# Mutating a minibinder against Fe-S-oxidoreductase

The target is Fe-S-oxidoreductase.

Target sequence: MPPINFKKFKAEFEQKRQSYRSYITKLENNIPRGIDNITAETDKEVWKEIDCLSCANCCKKMTPTFTSQDIKRIASHLRVSPKAFKEKWLKQEKGETDWVNVSQPCQFLDLKTNMCTIYEVRPADCAGFPHLAKKKAVDYLHIHKQNIEYCPATLKFVELLKERVKV

Starting binder sequence: MTRERLMRRYRRLDNRFYRILTIYRRNNGKLSEEEQKEKSEIDELEDEIEEGSEDLEELVERLRRKMASLLRRILR

Predicted structure:
Amino acid sequence: MPPINFKKFKAEFEQKRQSYRSYITKLENNIPRGIDNITAETDKEVWKEIDCLSCANCCKKMTPTFTSQDIKRIASHLRVSPKAFKEKWLKQEKGETDWVNVSQPCQFLDLKTNMCTIYEVRPADCAGFPHLAKKKAVDYLHIHKQNIEYCPATLKFVELLKERVKV
Amino acid sequence: MTRERLMRRYRRLDNRFYRILTIYRRNNGKLSEEEQKEKSEIDELEDEIEEGSEDLEELVERLRRKMASLLRRILR
């Protein structure tokens, strides 16, 4: 597969951001019949064209949430206590209950290899990202609306969806 | 508050709002015409925040209030 052209991706996002956001908003407000089958087929088509392992833009630009289960699993993998893991690797903003990355780019991204150093135990948020093929499209439309800025796969997904489902 | 922190706060508010709205709609909830107008105002604020306004802190606080108001109404 060809590598991701981020200059082209950013230009395409900026050109299309308002129309794609408007399209998703219209879908959110009136879900068409049969959309789940269409999103499932569209997801398969996106992955024929895009390789997320070569991209890593989400690791560079986003702040995934770490659940208690994520923290326990990752801490066990790293052979530290959950408390020590949180104190060293995560932060919790004032007034918030969620634990997120201590830094951007993500502290677990190896910039030389473009790979996650905890890939096998990465948070559920990262493992499921970009959440294209979900059984109920209605549960994930707002996530796609946010992710078109960062994720070439999501931008392509919305492009194809817009061609297949008119609002 | 820095722009980066404000955008994270915005995204958390947005994600929470849509999680609740999704549950409401899944349980056969529908927005009235007035509620849909309020939702459209929320959509416009979201777009304004995404465009990088200099008044980001005020916009995020206004978004929070509008989302809270709509949720309070639909969850009664």
């Amino acid at each position: 597969m060809p590598p991701i052209n981020f200059k082209k991706f950013k230009a395409e996002f900026e050109q299309k951001r308002q129309s794609y956001r408007s399209y998703i908003t219209k879908l959110e407000n009136n879900i068409p019949r049969g959309i789940d089958n269409i999103t499932a087929e569209t997801d398969k088509e996106v992955w024929k064209e895009i390789d997320c392992l070569s991209c890593a833009n989400c690791c560079k630009k986003m702040t995934p949430t770490f659940t208690s289960q994520d923290i326990k699993r990752i801490a066990s993998h790293l052979r530290v206590s959950p408390k020590a893991f949180k104190e060293k690797w995560l932060k919790q903003e004032k007034g918030e209950t969620d634990w997120v990355n201590v830094s951007q780019p993500c502290q677990f991204l190896d910039l030389k290899t473009n790979m996650c150093t905890i890939y096998e135990v990465r948070p559920a948020d990262c493992a499921g990202f970009p959440h294209l093929a979900k059984k109920k499209a209605v549960d994930y439309l707002h996530i796609h609306k946010q992710n078109i800025e960062y994720c070439p796969a999501t931008l392509k997904f919305v492009e194809l969806l817009k061609e297949r489902v008119k609002v | 508050m820095t722009r980066e922190r404000l955008m994270r706060r915005y995204r958390r508010l947005d994600n929470r709002f849509y999680r609740i709205l999704t549950i409401y709609r899944r349980n056969n909830g529908k927005l009235s015409e007035e509620e849909q107008k309020e939702k459209s105002e929320i959509d416009e604020l979201e777009d304004e925040i995404e465009e990088g306004s200099e008044d980001l802190e005020e916009l995020v606080e206004r978004l929070r209030r509008k989302m809270a108001s709509l949720l309070r109404r639909i969850l009664r």

All structures and outcomes here are computed predictions, and none has been confirmed by experiment.

## Round 1: Tyr18 to Gln and Arg25 to Pro

The thing to know about Tyr18 to Gln with Arg25 to Pro is that the pair is predicted to weaken binding severely. Beforehand, Tyr18 rests against target His142 and Arg25 hydrogen-bonds to the backbone of target Glu28. The variant cannot be placed reliably. Losing the ring and putting proline into helix 1 could each be responsible. The starting binder remains the working design.

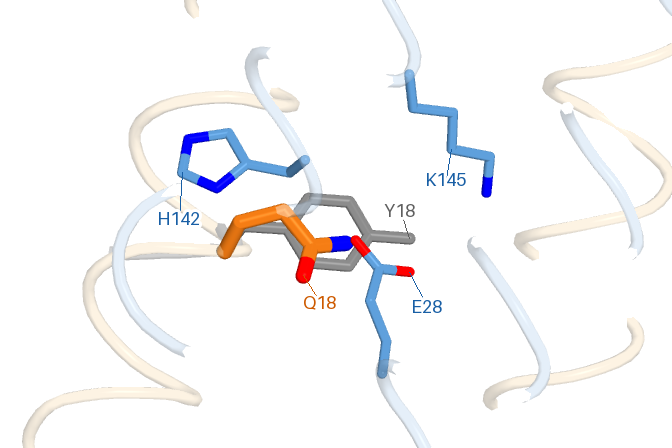
Tyr18 to Gln, overlaid on the earlier pose near Glu28, His142 and Lys145, with the old side chain gray, the new one orange and target residues blue. In every panel, a dashed line is a polar contact in that particular model; the text goes by what most predictions agree on, which may be fewer bonds.

## Round 2: Asn15 to His

For Asn15 to His, the computed verdict is inconsequential. Asn15 only grazes target His142 and Gln146, and histidine makes no lasting contact, so little seems at stake. Asn15 stays.

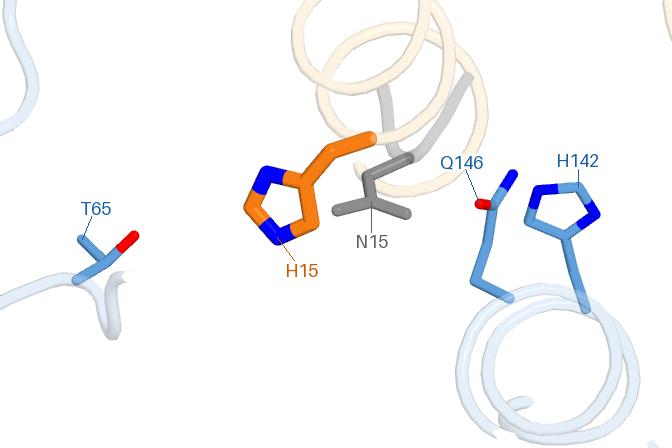
Asn15 to His, with target Thr65, His142 and Gln146.

## Round 3: Glu51 to Lys

With Glu51 to Lys, the binder is expected to bind about as tightly. A hydrogen bond from helix 2 to target Gln18 gives way to glancing contact with target Arg17 and Gln18, while binder Arg9 gains a salt bridge to target Glu96. The charge reversal is tolerated but not kept.

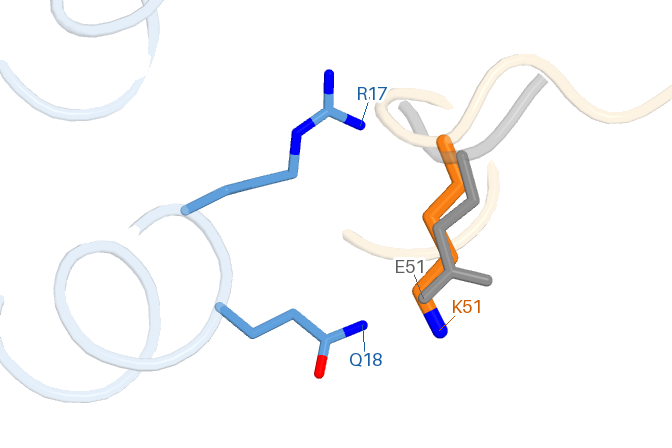
Glu51 to Lys, with target Arg17 and Gln18.

## Round 4: Glu51 to Gln

In the Glu51 to Gln variant, the predicted interaction is preserved. The hydrogen bond to target Gln18 goes again, suggesting that neither it nor the charge matters much. Glu51 stays.

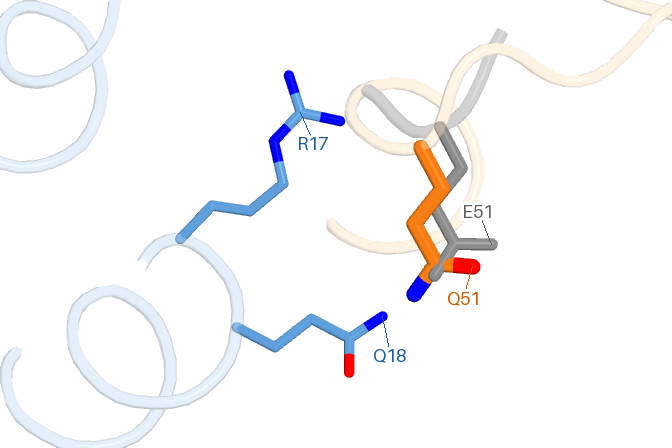
Glu51 to Gln, with target Arg17 and Gln18.

## Round 5: Asn15 to Asp

If the binder takes Asn15 to Asp, its complex is predicted to form more readily. Aspartate turns a marginal contact into a hydrogen bond with target Gln146. A carboxylate is a strong acceptor, which may explain why it helps where histidine does not, although contacts elsewhere also rearrange. This becomes the working design.

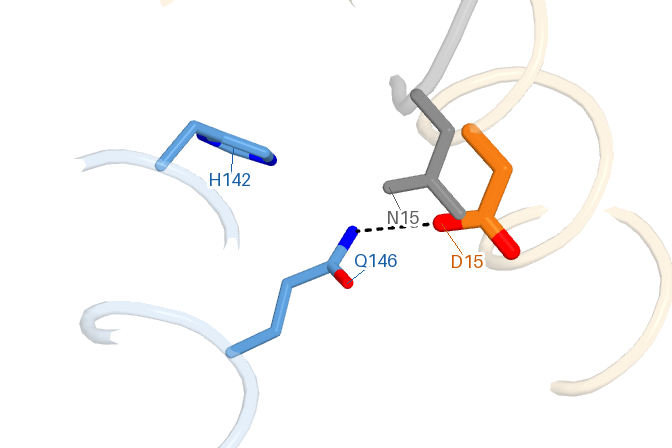
Asn15 to Asp, with target His142 and Gln146.

## Round 6: Tyr10 to Ile and Glu35 to Asp

The way I see it, Tyr10 to Ile with Glu35 to Asp is a predicted gain for binding. Tyr10 only brushes target Arg21, and neither Ile10 nor either acid at 35 holds a contact. The pose shifts, bringing binder Arg5, Arg8 and Arg12 against target Glu93, Val100 and Asp98, respectively. The benefit looks indirect and cannot be assigned to one mutation. Both are carried forward.

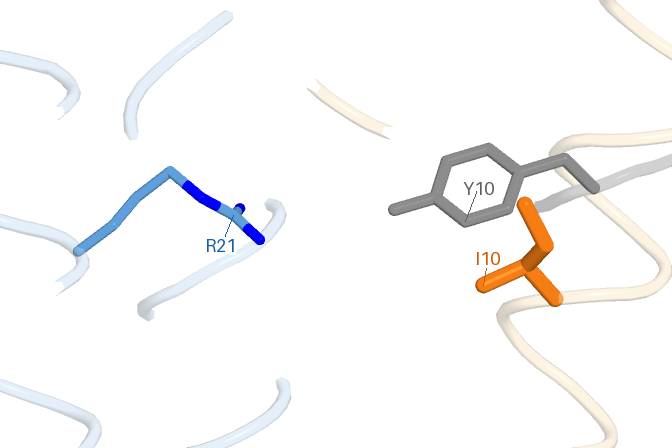
Tyr10 to Ile, with target Arg21.

## Round 7: Arg8 to Tyr and Thr22 to Arg

The thing to know about Arg8 to Tyr with Thr22 to Arg is that the modelled interaction weakens. Tyr8 meets target Thr63 and hydrogen-bonds to Glu93, but cannot replace arginine's salt bridge to that acid. Arg22 lies against target Asp139 and Tyr140. The pose moves, and binder Asp15 loses the hydrogen bond it has by now formed to target His142. Either mutation could be the cause, and neither is kept.

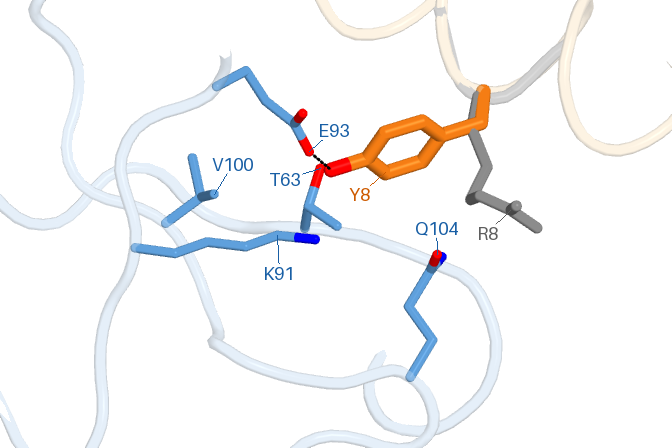
Arg8 to Tyr, with the old binder overlaid on the new pose, near target Thr63, Glu93 and Val100.

## Round 8: Asp55 to Gly

For Asp55 to Gly, the computed verdict is beneficial. Neither residue holds a contact with the target, so the interface offers no explanation. Glycine may let this binder loop turn more comfortably. It joins the working design.

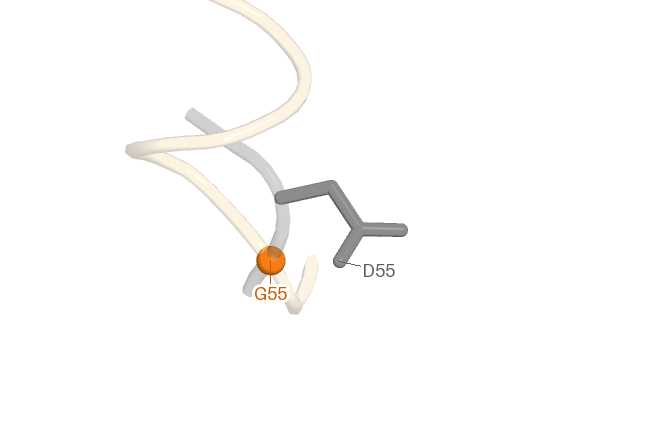
Asp55 to Gly, with no target residue close enough to draw.

## Round 9: Thr22 to Asn, Asn28 to His and Val60 to Leu

With Thr22 to Asn, Asn28 to His and Val60 to Leu, the binder is expected to bind more tightly. Thr22 only skims target Val138 and Asp139, whereas asparagine, whose amide both donates and accepts, hydrogen-bonds to the Val138 backbone and to Asp139. Binder positions 28 and 60 stay out of contact. Elsewhere, binder Arg3 pairs with target Glu149, and the backbone of binder Met7 bonds to target Gln146. Asn22 is the most visible explanation, but it is not tested alone. All three go forward.

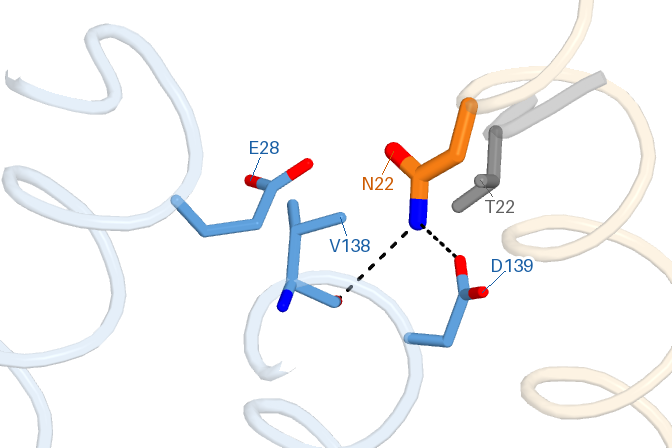
Thr22 to Asn, with target Glu28, Val138 and Asp139.

## Round 10: Asp43 to Glu

In the Asp43 to Glu variant, the predicted interaction holds steady. Both acids touch target Thr25, hydrogen-bond to Asn29 and sit near the like charge of Glu28, so the extra length apparently changes little. Asp43 stays.

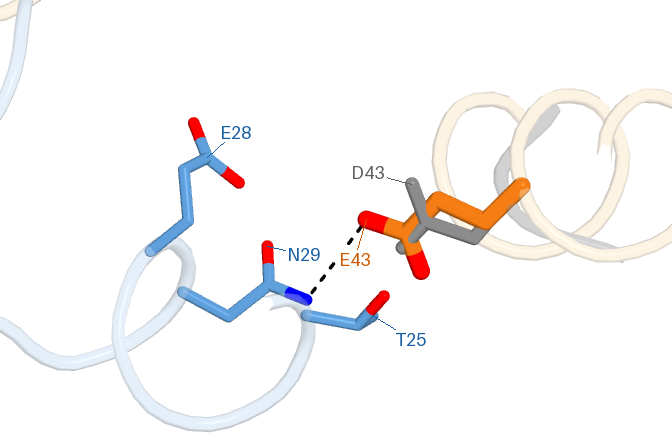
Asp43 to Glu, with target Thr25, Glu28 and Asn29.

## Round 11: Asp14 to Thr, Asn22 to His and Glu51 to Arg

If the binder takes Asp14 to Thr, Asn22 to His and Glu51 to Arg, its complex is predicted to form far less readily. His22 leans on target Glu28 and Val138 but lacks asparagine's hydrogen bonds. Thr14 gains bonds to target His142 and Gln146, and position 51 remains peripheral. The binder's Arg3 salt bridge and Met7 backbone bond disappear. I suspect His22, without being able to separate the three. None is kept.

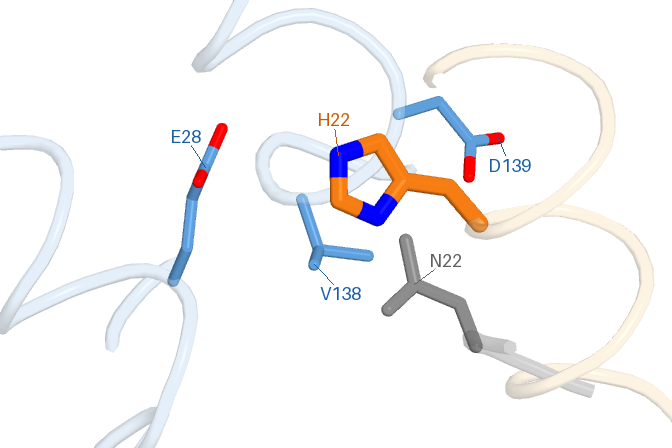
Asn22 to His, with target Glu28, Val138 and Asp139.

## Round 12: Glu4 to Thr and Glu50 to Trp

The way I see it, Glu4 to Thr with Glu50 to Trp is a non-event for predicted binding. Thr4 still touches target Thr63 but loses the hydrogen bond. Trp50 stays against target Arg21 while giving up salt bridges to it and Arg17. There may be compensation: binder Glu51 takes over Arg17, and the mutations remove acids from beside target Glu93 and Glu149. The working design stands.

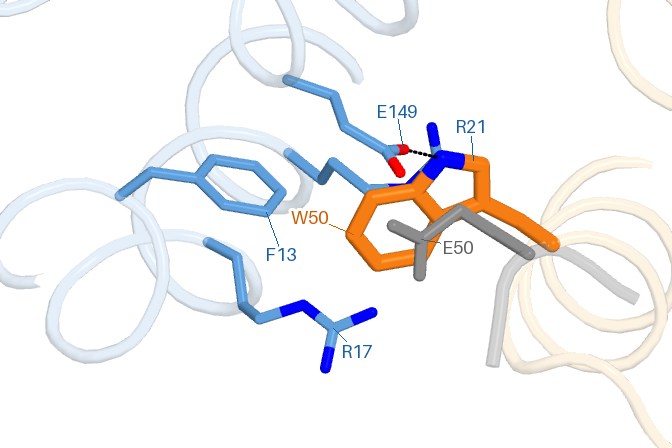
Glu50 to Trp, with target Phe13, Arg17, Arg21 and Glu149.

## Round 13: Arg3 to Ser, Lys39 to Tyr and Asp47 to Gln

The thing to know about Arg3 to Ser, Lys39 to Tyr and Asp47 to Gln is that together they weaken predicted binding sharply. Each removes a salt bridge, to target Glu149, Glu28 and Arg21, respectively. Ser3 loses contact, Tyr39 hydrogen-bonds to target Glu28 and Lys145, Gln47 merely rests against Arg21, and the pose shifts. Neutral groups seem poor substitutes for these charges taken together. All are discarded.

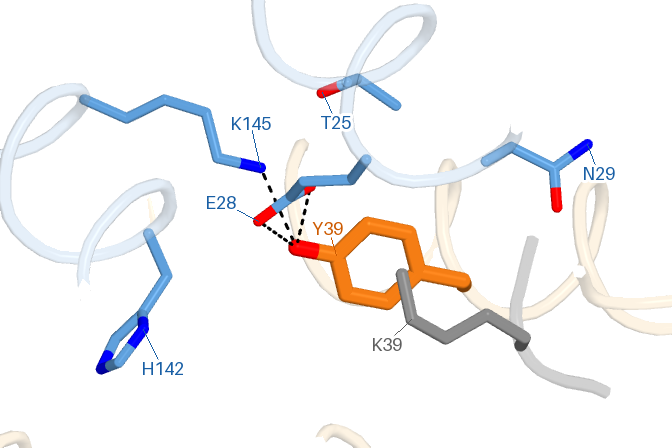
Lys39 to Tyr, with target Thr25, Glu28, Asn29, His142 and Lys145.

## Round 14: Leu21 to Lys

For Leu21 to Lys, the computed verdict is strongly detrimental. Leu21 hardly reaches target Glu28 and lysine makes no lasting contact, so local contacts do not explain it. Farther along helix 1, Met7 comes away from target Gln146 and Tyr150. Perhaps leucine supports the binder's own helix packing in a way a charged residue cannot. Leu21 stays.

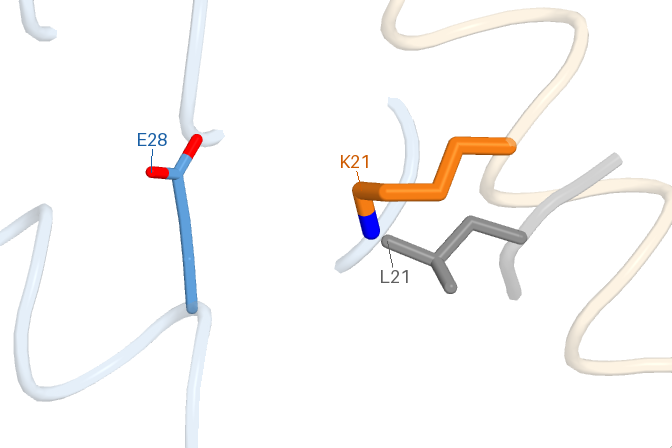
Leu21 to Lys, with target Glu28.

## Round 15: Asp15 to Gln, Tyr18 to Ser and Arg26 to Asn

With Asp15 to Gln, Tyr18 to Ser and Arg26 to Asn, the binder is expected to bind much less tightly. Gln15 loses the hydrogen bond to target His142, serine is too small to cover target Glu28 and His142 as tyrosine does, and Asn26 gives up the salt bridge to target Asp139. The damage may be shared across this stretch of helix 1. None is kept.

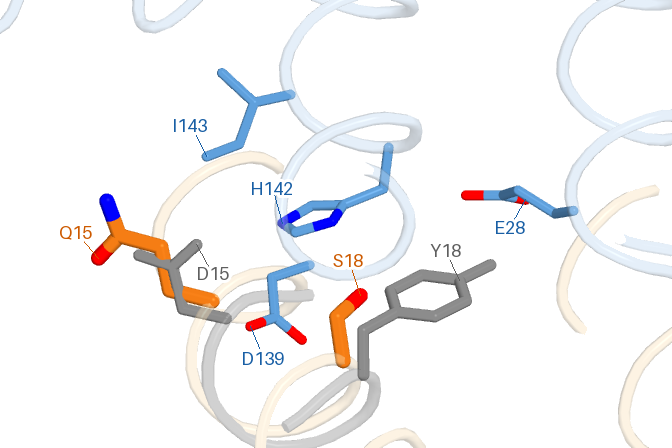
Tyr18 to Ser and Asp15 to Gln, with target Glu28, Asp139, His142 and Ile143.

## Round 16: Arg5 to Glu

In the Arg5 to Glu variant, the predicted interaction is essentially preserved. Salt bridges to target Glu93 and Glu96 give way to a like charge near Glu93, but binder Arg12 engages both acids, which may cover the loss. Arg5 stays.

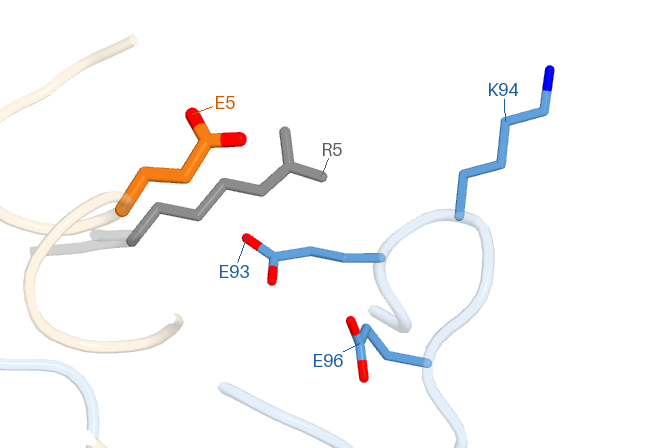
Arg5 to Glu, with target Glu93, Lys94 and Glu96.

## What this target wants from a binder

The best design is the one from round 9, predicted to bind far better than the start. It carries Tyr10 to Ile, Asn15 to Asp, Thr22 to Asn, Asn28 to His, Glu35 to Asp, Asp55 to Gly and Val60 to Leu.

Final binder sequence: MTRERLMRRIRRLDDRFYRILNIYRRNHGKLSEEDQKEKSEIDELEDEIEEGSEGLEELLERLRRKMASLLRRILR

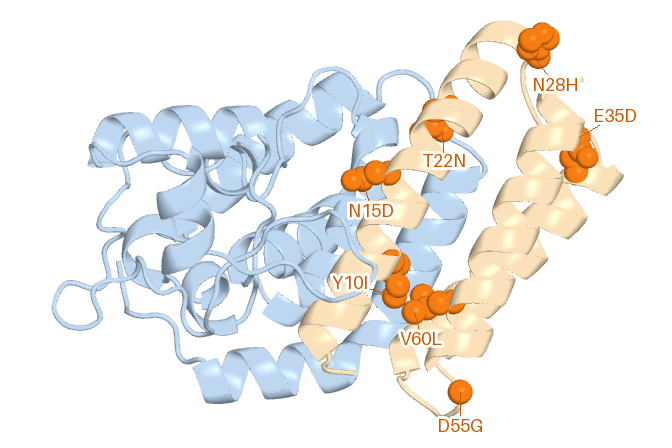
The whole final complex, with the target pale blue, the binder pale orange and side chains that differ from the start as orange spheres.

The predictions favor a helix 1 that presents an acid at 15 and an aromatic ring at 18 to target His142, and a compact amide at 22 to target Val138 and Asp139. Around these, arginines at 3, 8, 12 and 26 pair with target Glu149, Glu93, Asp98 and Asp139, respectively. On helix 2, Lys39 and Asp47 complement target Glu28 and Arg21. Much of this rests on combined mutations, so individual contributions are uncertain. Away from the main contacts, the predictions favor leucine at 21 and glycine at 55.

Binder positions 5, 43 and 51 tolerate the single changes tried, as do 4 and 50 together. The changes to avoid are lysine at 21 and, with less certainty, proline within helix 1, loss of the ring at 18, bulky residues at 22 and removal of several salt bridges at once.